Side-chain choices in a minibinder against MetN 2

A protein surface that mixes hydrocarbon with charge poses a double problem: a binder must cover the nonpolar side chains while leaving the charged ones with a partner or with water. The target here, methionine import ATP-binding protein MetN 2 from Enterobacteriaceae, presents such a surface, built mostly from β-strands. A 70-residue minibinder meets it with two helices and a loop. Every structure and binding verdict below comes from computation, not experiment.

Target sequence: MLKILFIGDSAEQPVLSEVAIKFGVAVNILHGKIEYIGERALGILVVQLTAPHNPTAVAAAVEHIRQRTAQVEVIRG

Starting binder: SRKEWEEFFLRELEKFIRNILRLAMASKSPKKIQRYLNTLKNLVDVMKNDPKYSRQASVARRAIEEIERR

Computed backbone of the complex, before any changes:
């Protein structure tokens, strides 16, 4: 389970759909909030990534999210 | 409630800032340290003119100063 910090324009939000397509992982958005200050987004999302038969795909997806977002924290449920 | 969600968001945002500081201070990679600094500076820039986030902006500014002093 991941906690993700987003900073920037709302158009940069397709990171989750990109990892689902690129790495073949299921993405479930559990909760979170996105605030807009003017046109700039500030958000925190809690998501779950699953690929039962491909744990390497999950690790790669997490690293992709880390590179494309402000910060990612792995949390235990 | 909406008020509980706002308090949760502000707490989580402050935790992110403190975790970024911890990671930056522990890192030996100049590239990672610069990325952490850029994240904190972006946070300050987004939050600086909204009184709702004044505490979080202050925490982020102090984190930047601490990282730059090392």
């Amino acid at each position: 389970m991941l906690k993700i910090l987003f900073i920037g324009d709302s158009a940069e939000q397709p990171v989750l759909s990109e990892v689902a397509i690129k790495f073949g992982v299921a993405v479930n958005i559990l909760h979170g909030k996105i605030e807009y200050i003017g046109e700039r987004a500030l958000g925190i999302l809690v998501v779950q990534l699953t690929a039962p038969h491909n744990p390497t795909a999950v690790a790669a997806a997490v690293e992709h999210i880390r590179q494309r977002t402000a910060q990612v924290e792995v949390i235990r449920g | 409630s909406r008020k509980e969600w706002e308090e949760f968001f502000l707490r989580e945002l402050e935790k992110f800032i403190r975790n970024i500081l911890r990671l930056a201070m522990a890192s030996k990679s100049p590239k990672k340290i610069q990325r952490y600094l850029n994240t904190l500076k972006n946070l300050v820039d987004v939050m600086k003119n909204d009184p709702k986030y004044s505490r979080q902006a202050s925490v982020a500014r102090r984190a930047i100063e601490e990282i730059e002093r090392r």

Each variant is made from, and compared with, the current lead, which is initially the starting binder. Mutated residues always belong to the binder.

1. The first variant has arginine in place of Phe9, a helix 1 residue lying against target Lys33, Glu35, Leu42, Gly43 and Ile44. It ranks worse. No reliable binding pose emerges, probably because a charged group suits this partly nonpolar patch less well than a ring.

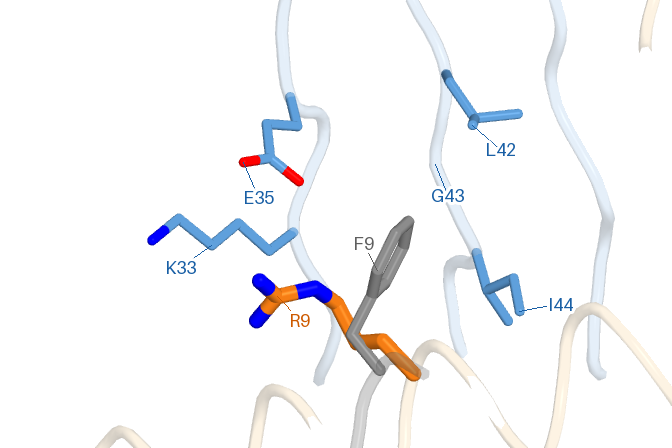
Arginine (orange) in place of Phe9 (gray), with target Lys33, Glu35, Leu42, Gly43 and Ile44 in blue. These views use one predicted model apiece and draw its polar contacts as dashes; only those that persist from model to model count as bonds in the text.

2. Serine goes in place of Phe16, whose ring on helix 1 touches target Lys3, Ile4, Leu5, Ile44, Gln71 and Glu73. The variant ranks better and becomes the current lead. Ser16 hydrogen-bonds to target Lys3, binder Glu12 adds a backbone hydrogen bond to that lysine, and binder Leu13 reaches target Ile44. Removing the ring may let the helix settle closer.

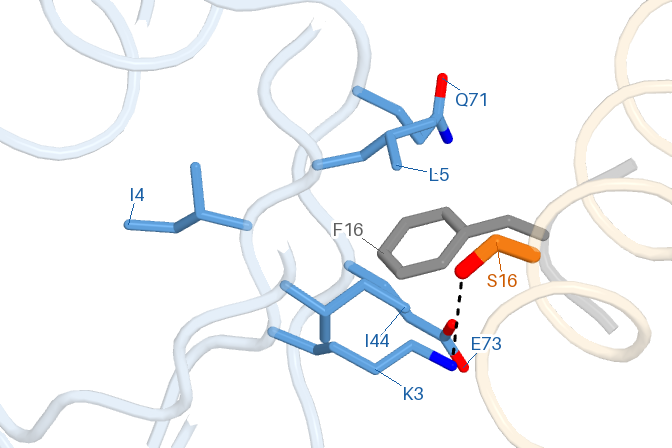
Serine in place of Phe16, with target Lys3, Ile4, Leu5, Ile44, Gln71 and Glu73.

3. On helix 2, Val46 rests against target Ile37 and Arg40. With alanine in its place, the design ranks far worse. The model cannot place the binder confidently, which suggests that valine's two extra methyl groups supply important packing.

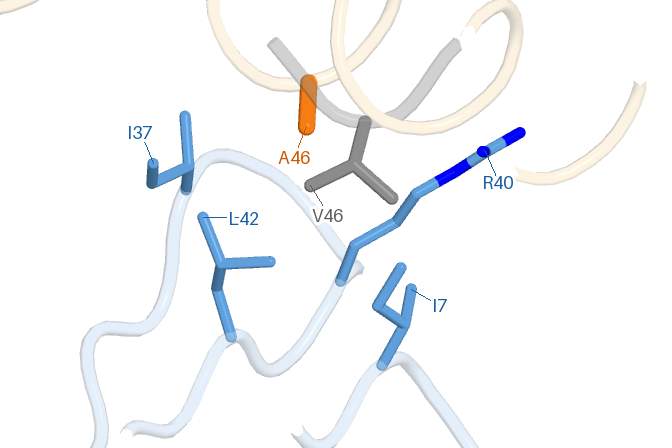
Alanine in place of Val46, with target Ile7, Ile37, Arg40 and Leu42.

4. Tyrosine in place of Lys52 alters a loop residue that only grazes target Glu35. The mutation is predicted to be harmless, but brings no clear gain and is not kept. Tyr52 makes no lasting target contact, so little seems to depend on this position.

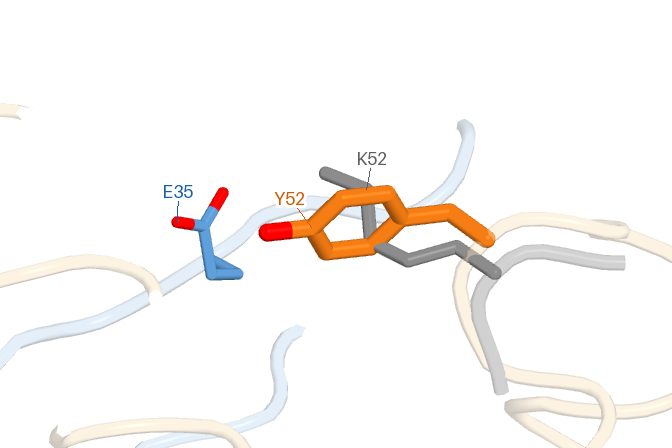
Tyrosine in place of Lys52, with target Glu35.

5. Glycine goes in place of Glu12, which sits on helix 1, touches target Ile44 and holds target Lys3 by a salt bridge and a backbone hydrogen bond. This variant ranks far worse. Its pose is uncertain; losing the charge pair and loosening the helix are both plausible causes.

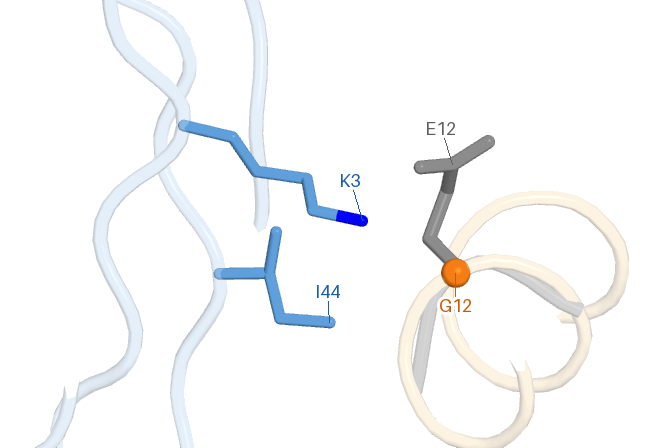
Glycine in place of Glu12, laid onto the earlier design's pose, with target Lys3 and Ile44.

6. The next variant carries tyrosine in place of Leu43, which extends from helix 2 to target Leu5 and Ile7. The change is predicted to be very harmful. No dependable pose results, perhaps because a large ring with a polar tip fits poorly against these aliphatic side chains.

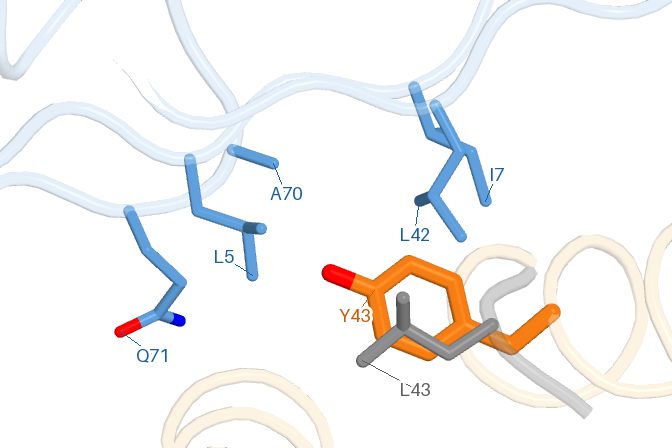
Tyrosine in place of Leu43, with target Leu5, Ile7, Leu42, Ala70 and Gln71.

7. Two mutations come together: glutamine in place of Glu12, the salt-bridge partner of target Lys3, and lysine in place of Tyr36, which brushes target Gln71 from helix 2. The pair ranks worse. Gln12 hydrogen-bonds to Lys3 without a salt bridge, Lys36 still only brushes Gln71, and binder Trp5 loses target Gly32. The missing charge is a likely cause, although neither mutation is tested alone.

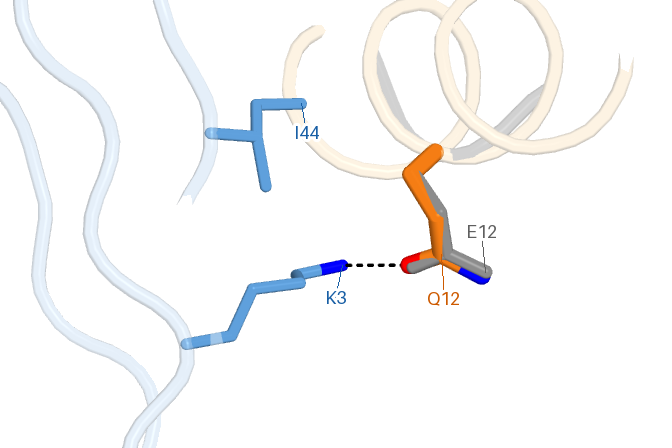
Glutamine in place of Glu12, with target Lys3 and Ile44.

8. Glutamine in place of Asn19 lengthens a helix 1 side chain that scarcely reaches target Gln71 and Glu73. The ranking is essentially unchanged, and the current lead stands. Gln19 rests on Glu73 while binder Trp5 loses target Gly32, so gain and loss may cancel.

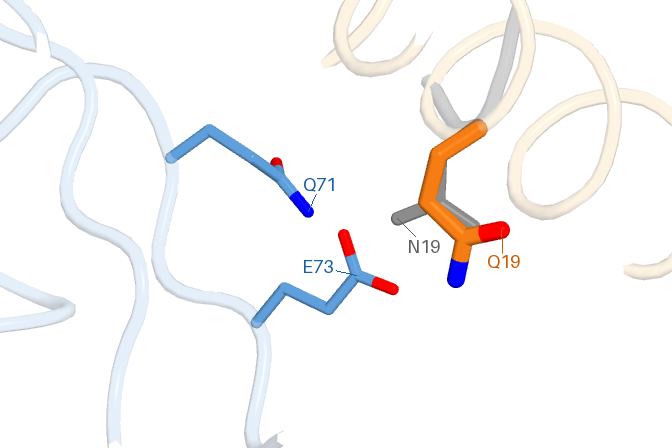
Glutamine in place of Asn19, with target Gln71 and Glu73.

9. Valine goes in place of Phe9, the ring spanning target Lys33, Glu35 and Leu42 through Ile44. The result ranks worse. Val9 touches only Lys33. Binder Glu6 and Tyr53 gain contacts, but binder Glu12 and Arg35 lose hydrogen bonds to target Lys3 and Thr69 respectively, and binder Leu13 leaves target Ile44. Taken with the arginine result, this suggests that position 9 needs both breadth and nonpolar character.

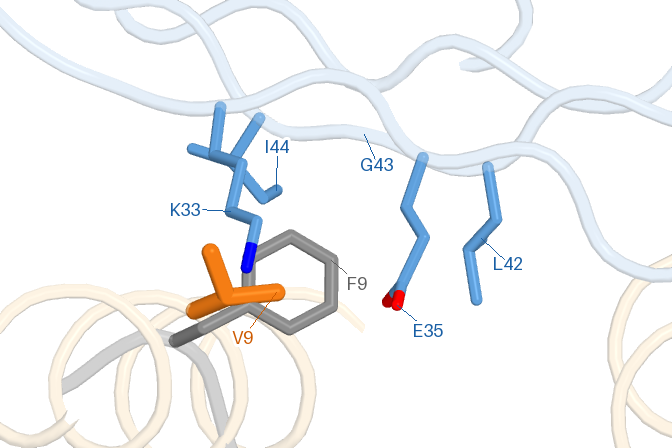
Valine in place of Phe9, with target Lys33, Glu35, Leu42, Gly43 and Ile44.

10. Tyrosine in place of Glu12 puts a ring where glutamate meets target Lys3 and Ile44. It is predicted to be strongly harmful, and the binder finds no convincing pose. Like glycine and glutamine, tyrosine cannot form the salt bridge, which again points to a need for negative charge.

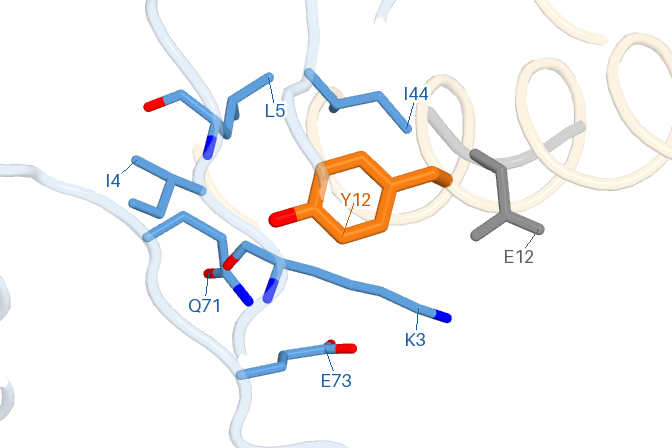
Tyrosine in place of Glu12, with target Lys3, Ile4, Leu5, Ile44, Gln71 and Glu73.

11. Leu13, on helix 1, lies against target Leu42 and Ile44. Phenylalanine in its place ranks worse. The complex is too uncertain to yield contacts, but since both residues are nonpolar, size or shape is the probable difficulty.

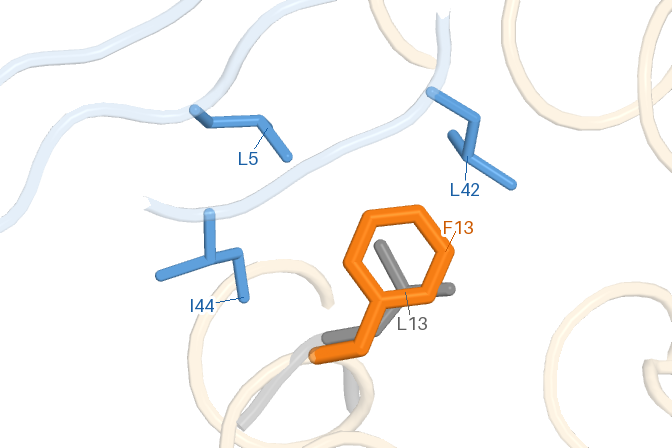
Phenylalanine in place of Leu13, with target Leu5, Leu42 and Ile44.

12. Isoleucine goes in place of Met47, a helix 2 residue in contact with target Leu42. The mutation is predicted to be helpful and joins Ser16 in the current lead. Ile47 only skims target Ile37 and Leu42, but its neighbours adjust. Binder Leu43 trades target Leu5 for Leu42, binder Asp45 gains a backbone hydrogen bond to target Arg40, and binder Tyr53 hydrogen-bonds to target Glu35, which binder Phe9 releases. The benefit therefore appears indirect.

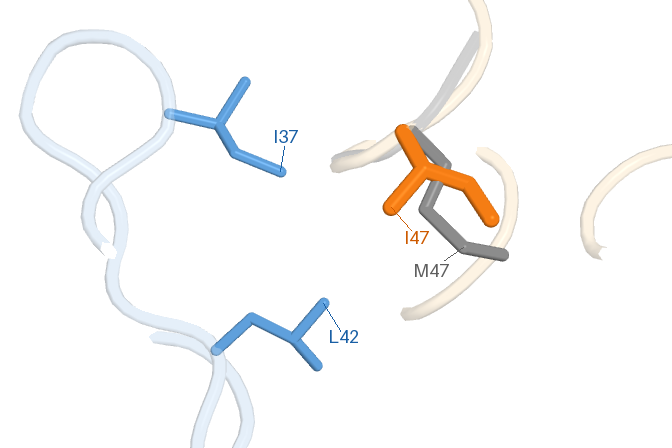
Isoleucine in place of Met47, with target Ile37 and Leu42.

13. Glutamate in place of Leu43 changes a residue now touching target Ile7 and Leu42. The variant ranks far worse and has no trustworthy pose. Burying a carboxylate against hydrocarbon is costly, and together with the tyrosine result this implies a preference for a moderately sized nonpolar group.

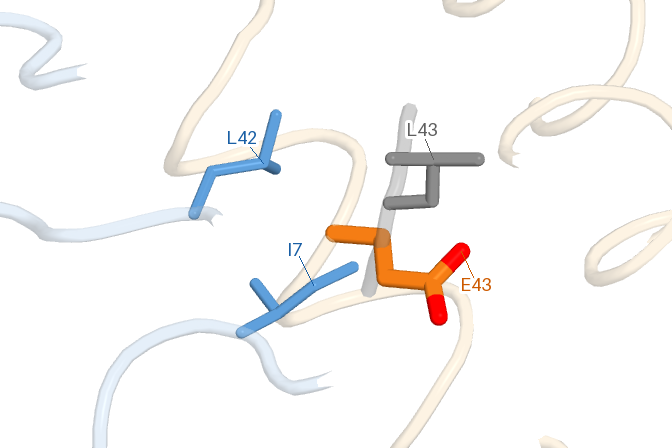
Glutamate in place of Leu43, with target Ile7 and Leu42.

14. Phe8, on helix 1, contacts target His31. With tryptophan in its place, the design ranks far better and becomes the current lead. Trp8 covers target His31, Gly32, Ile44 and Val46, and binder Phe9 regains target Glu35. Binder Trp5, Leu13 and Asn42 each lose a contact, but the indole's broader coverage apparently outweighs these losses.

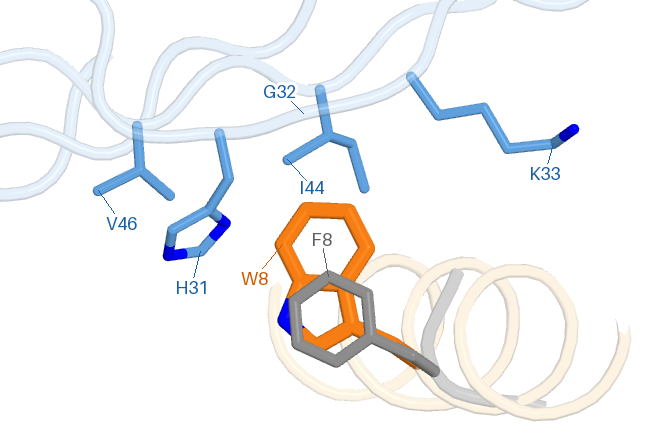
Tryptophan in place of Phe8, with target His31, Gly32, Lys33, Ile44 and Val46.

15. This variant combines glutamate in place of Trp5, which leans on target His31, with tyrosine in place of Asn19, which lightly touches target Gln71 and Glu73. It ranks better, and both mutations are carried forward. Glu5 hydrogen-bonds to His31, while Tyr19 lies against Gln71 and Glu73. The gain could reflect the new polar bond, the ring's longer reach, or both.

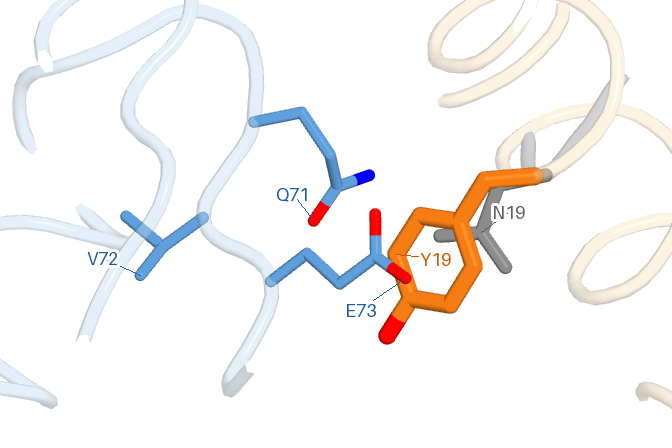
Tyrosine in place of Asn19, with target Gln71, Val72 and Glu73.

16. Isoleucine goes in place of both Leu13, which touches target Leu42, and Ser16, which hydrogen-bonds to target Lys3. The combination is predicted to be very harmful. Ile13 keeps Leu42, Ile16 meets target Lys3, Leu5 and Ile44, and binder Val46 gains target Ile7. However, Lys3 loses both the serine hydrogen bond and its backbone hydrogen bond with binder Glu12. Bulk at position 16 may disturb this polar cluster, as Phe16 seemingly does, although Ile13 could share the blame.

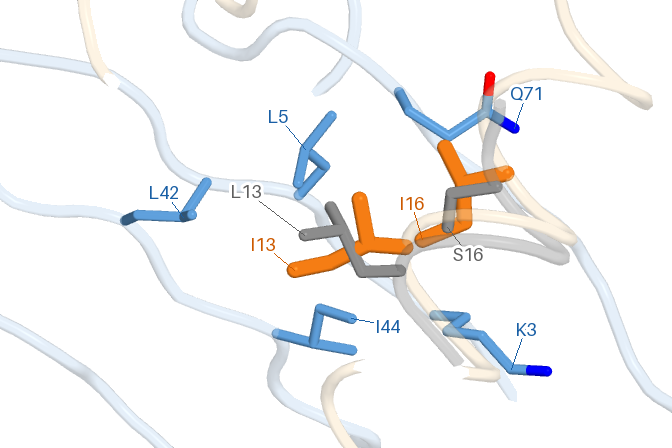
Isoleucine in place of Ser16 and Leu13, with target Lys3, Leu5, Leu42, Ile44 and Gln71.

The best design overall is variant 15, which carries Glu5, Trp8, Ser16, Tyr19 and Ile47. It ranks far better than the starting binder, and its interface is predicted with confidence.

Final binder: SRKEEEEWFLRELEKSIRYILRLAMASKSPKKIQRYLNTLKNLVDVIKNDPKYSRQASVARRAIEEIERR

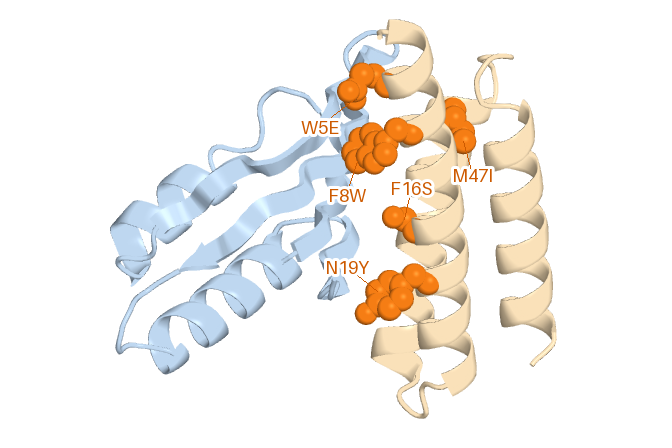
The whole final complex, with the target pale blue, the binder pale orange and side chains that differ from the start as orange spheres.

The predictions favor a binder that covers the target's strands with well-fitted nonpolar side chains. On helix 1, this means broad rings at positions 8 and 9, spanning target His31 to Lys33 and Leu42 to Ile44, with leucine at 13. On helix 2, it means leucine at 43 against target Ile7 and Leu42, valine at 46 against target Ile37 and Arg40, and isoleucine rather than methionine at 47.

Beside this core, the predictions favor polar partners for target Lys3: glutamate at position 12 and a small hydrogen-bonding serine at 16. Binder Glu5 and Tyr19 are favored as a pair. Binder Arg35 and Asp45 add modelled bonds to the target backbone and target Arg40 respectively, though neither is varied. The changes to avoid are charge at 9 or 43, smaller side chains at 9 or 46, aromatic rings at 13 or 43, bulk at 16, and loss of the negative charge at 12.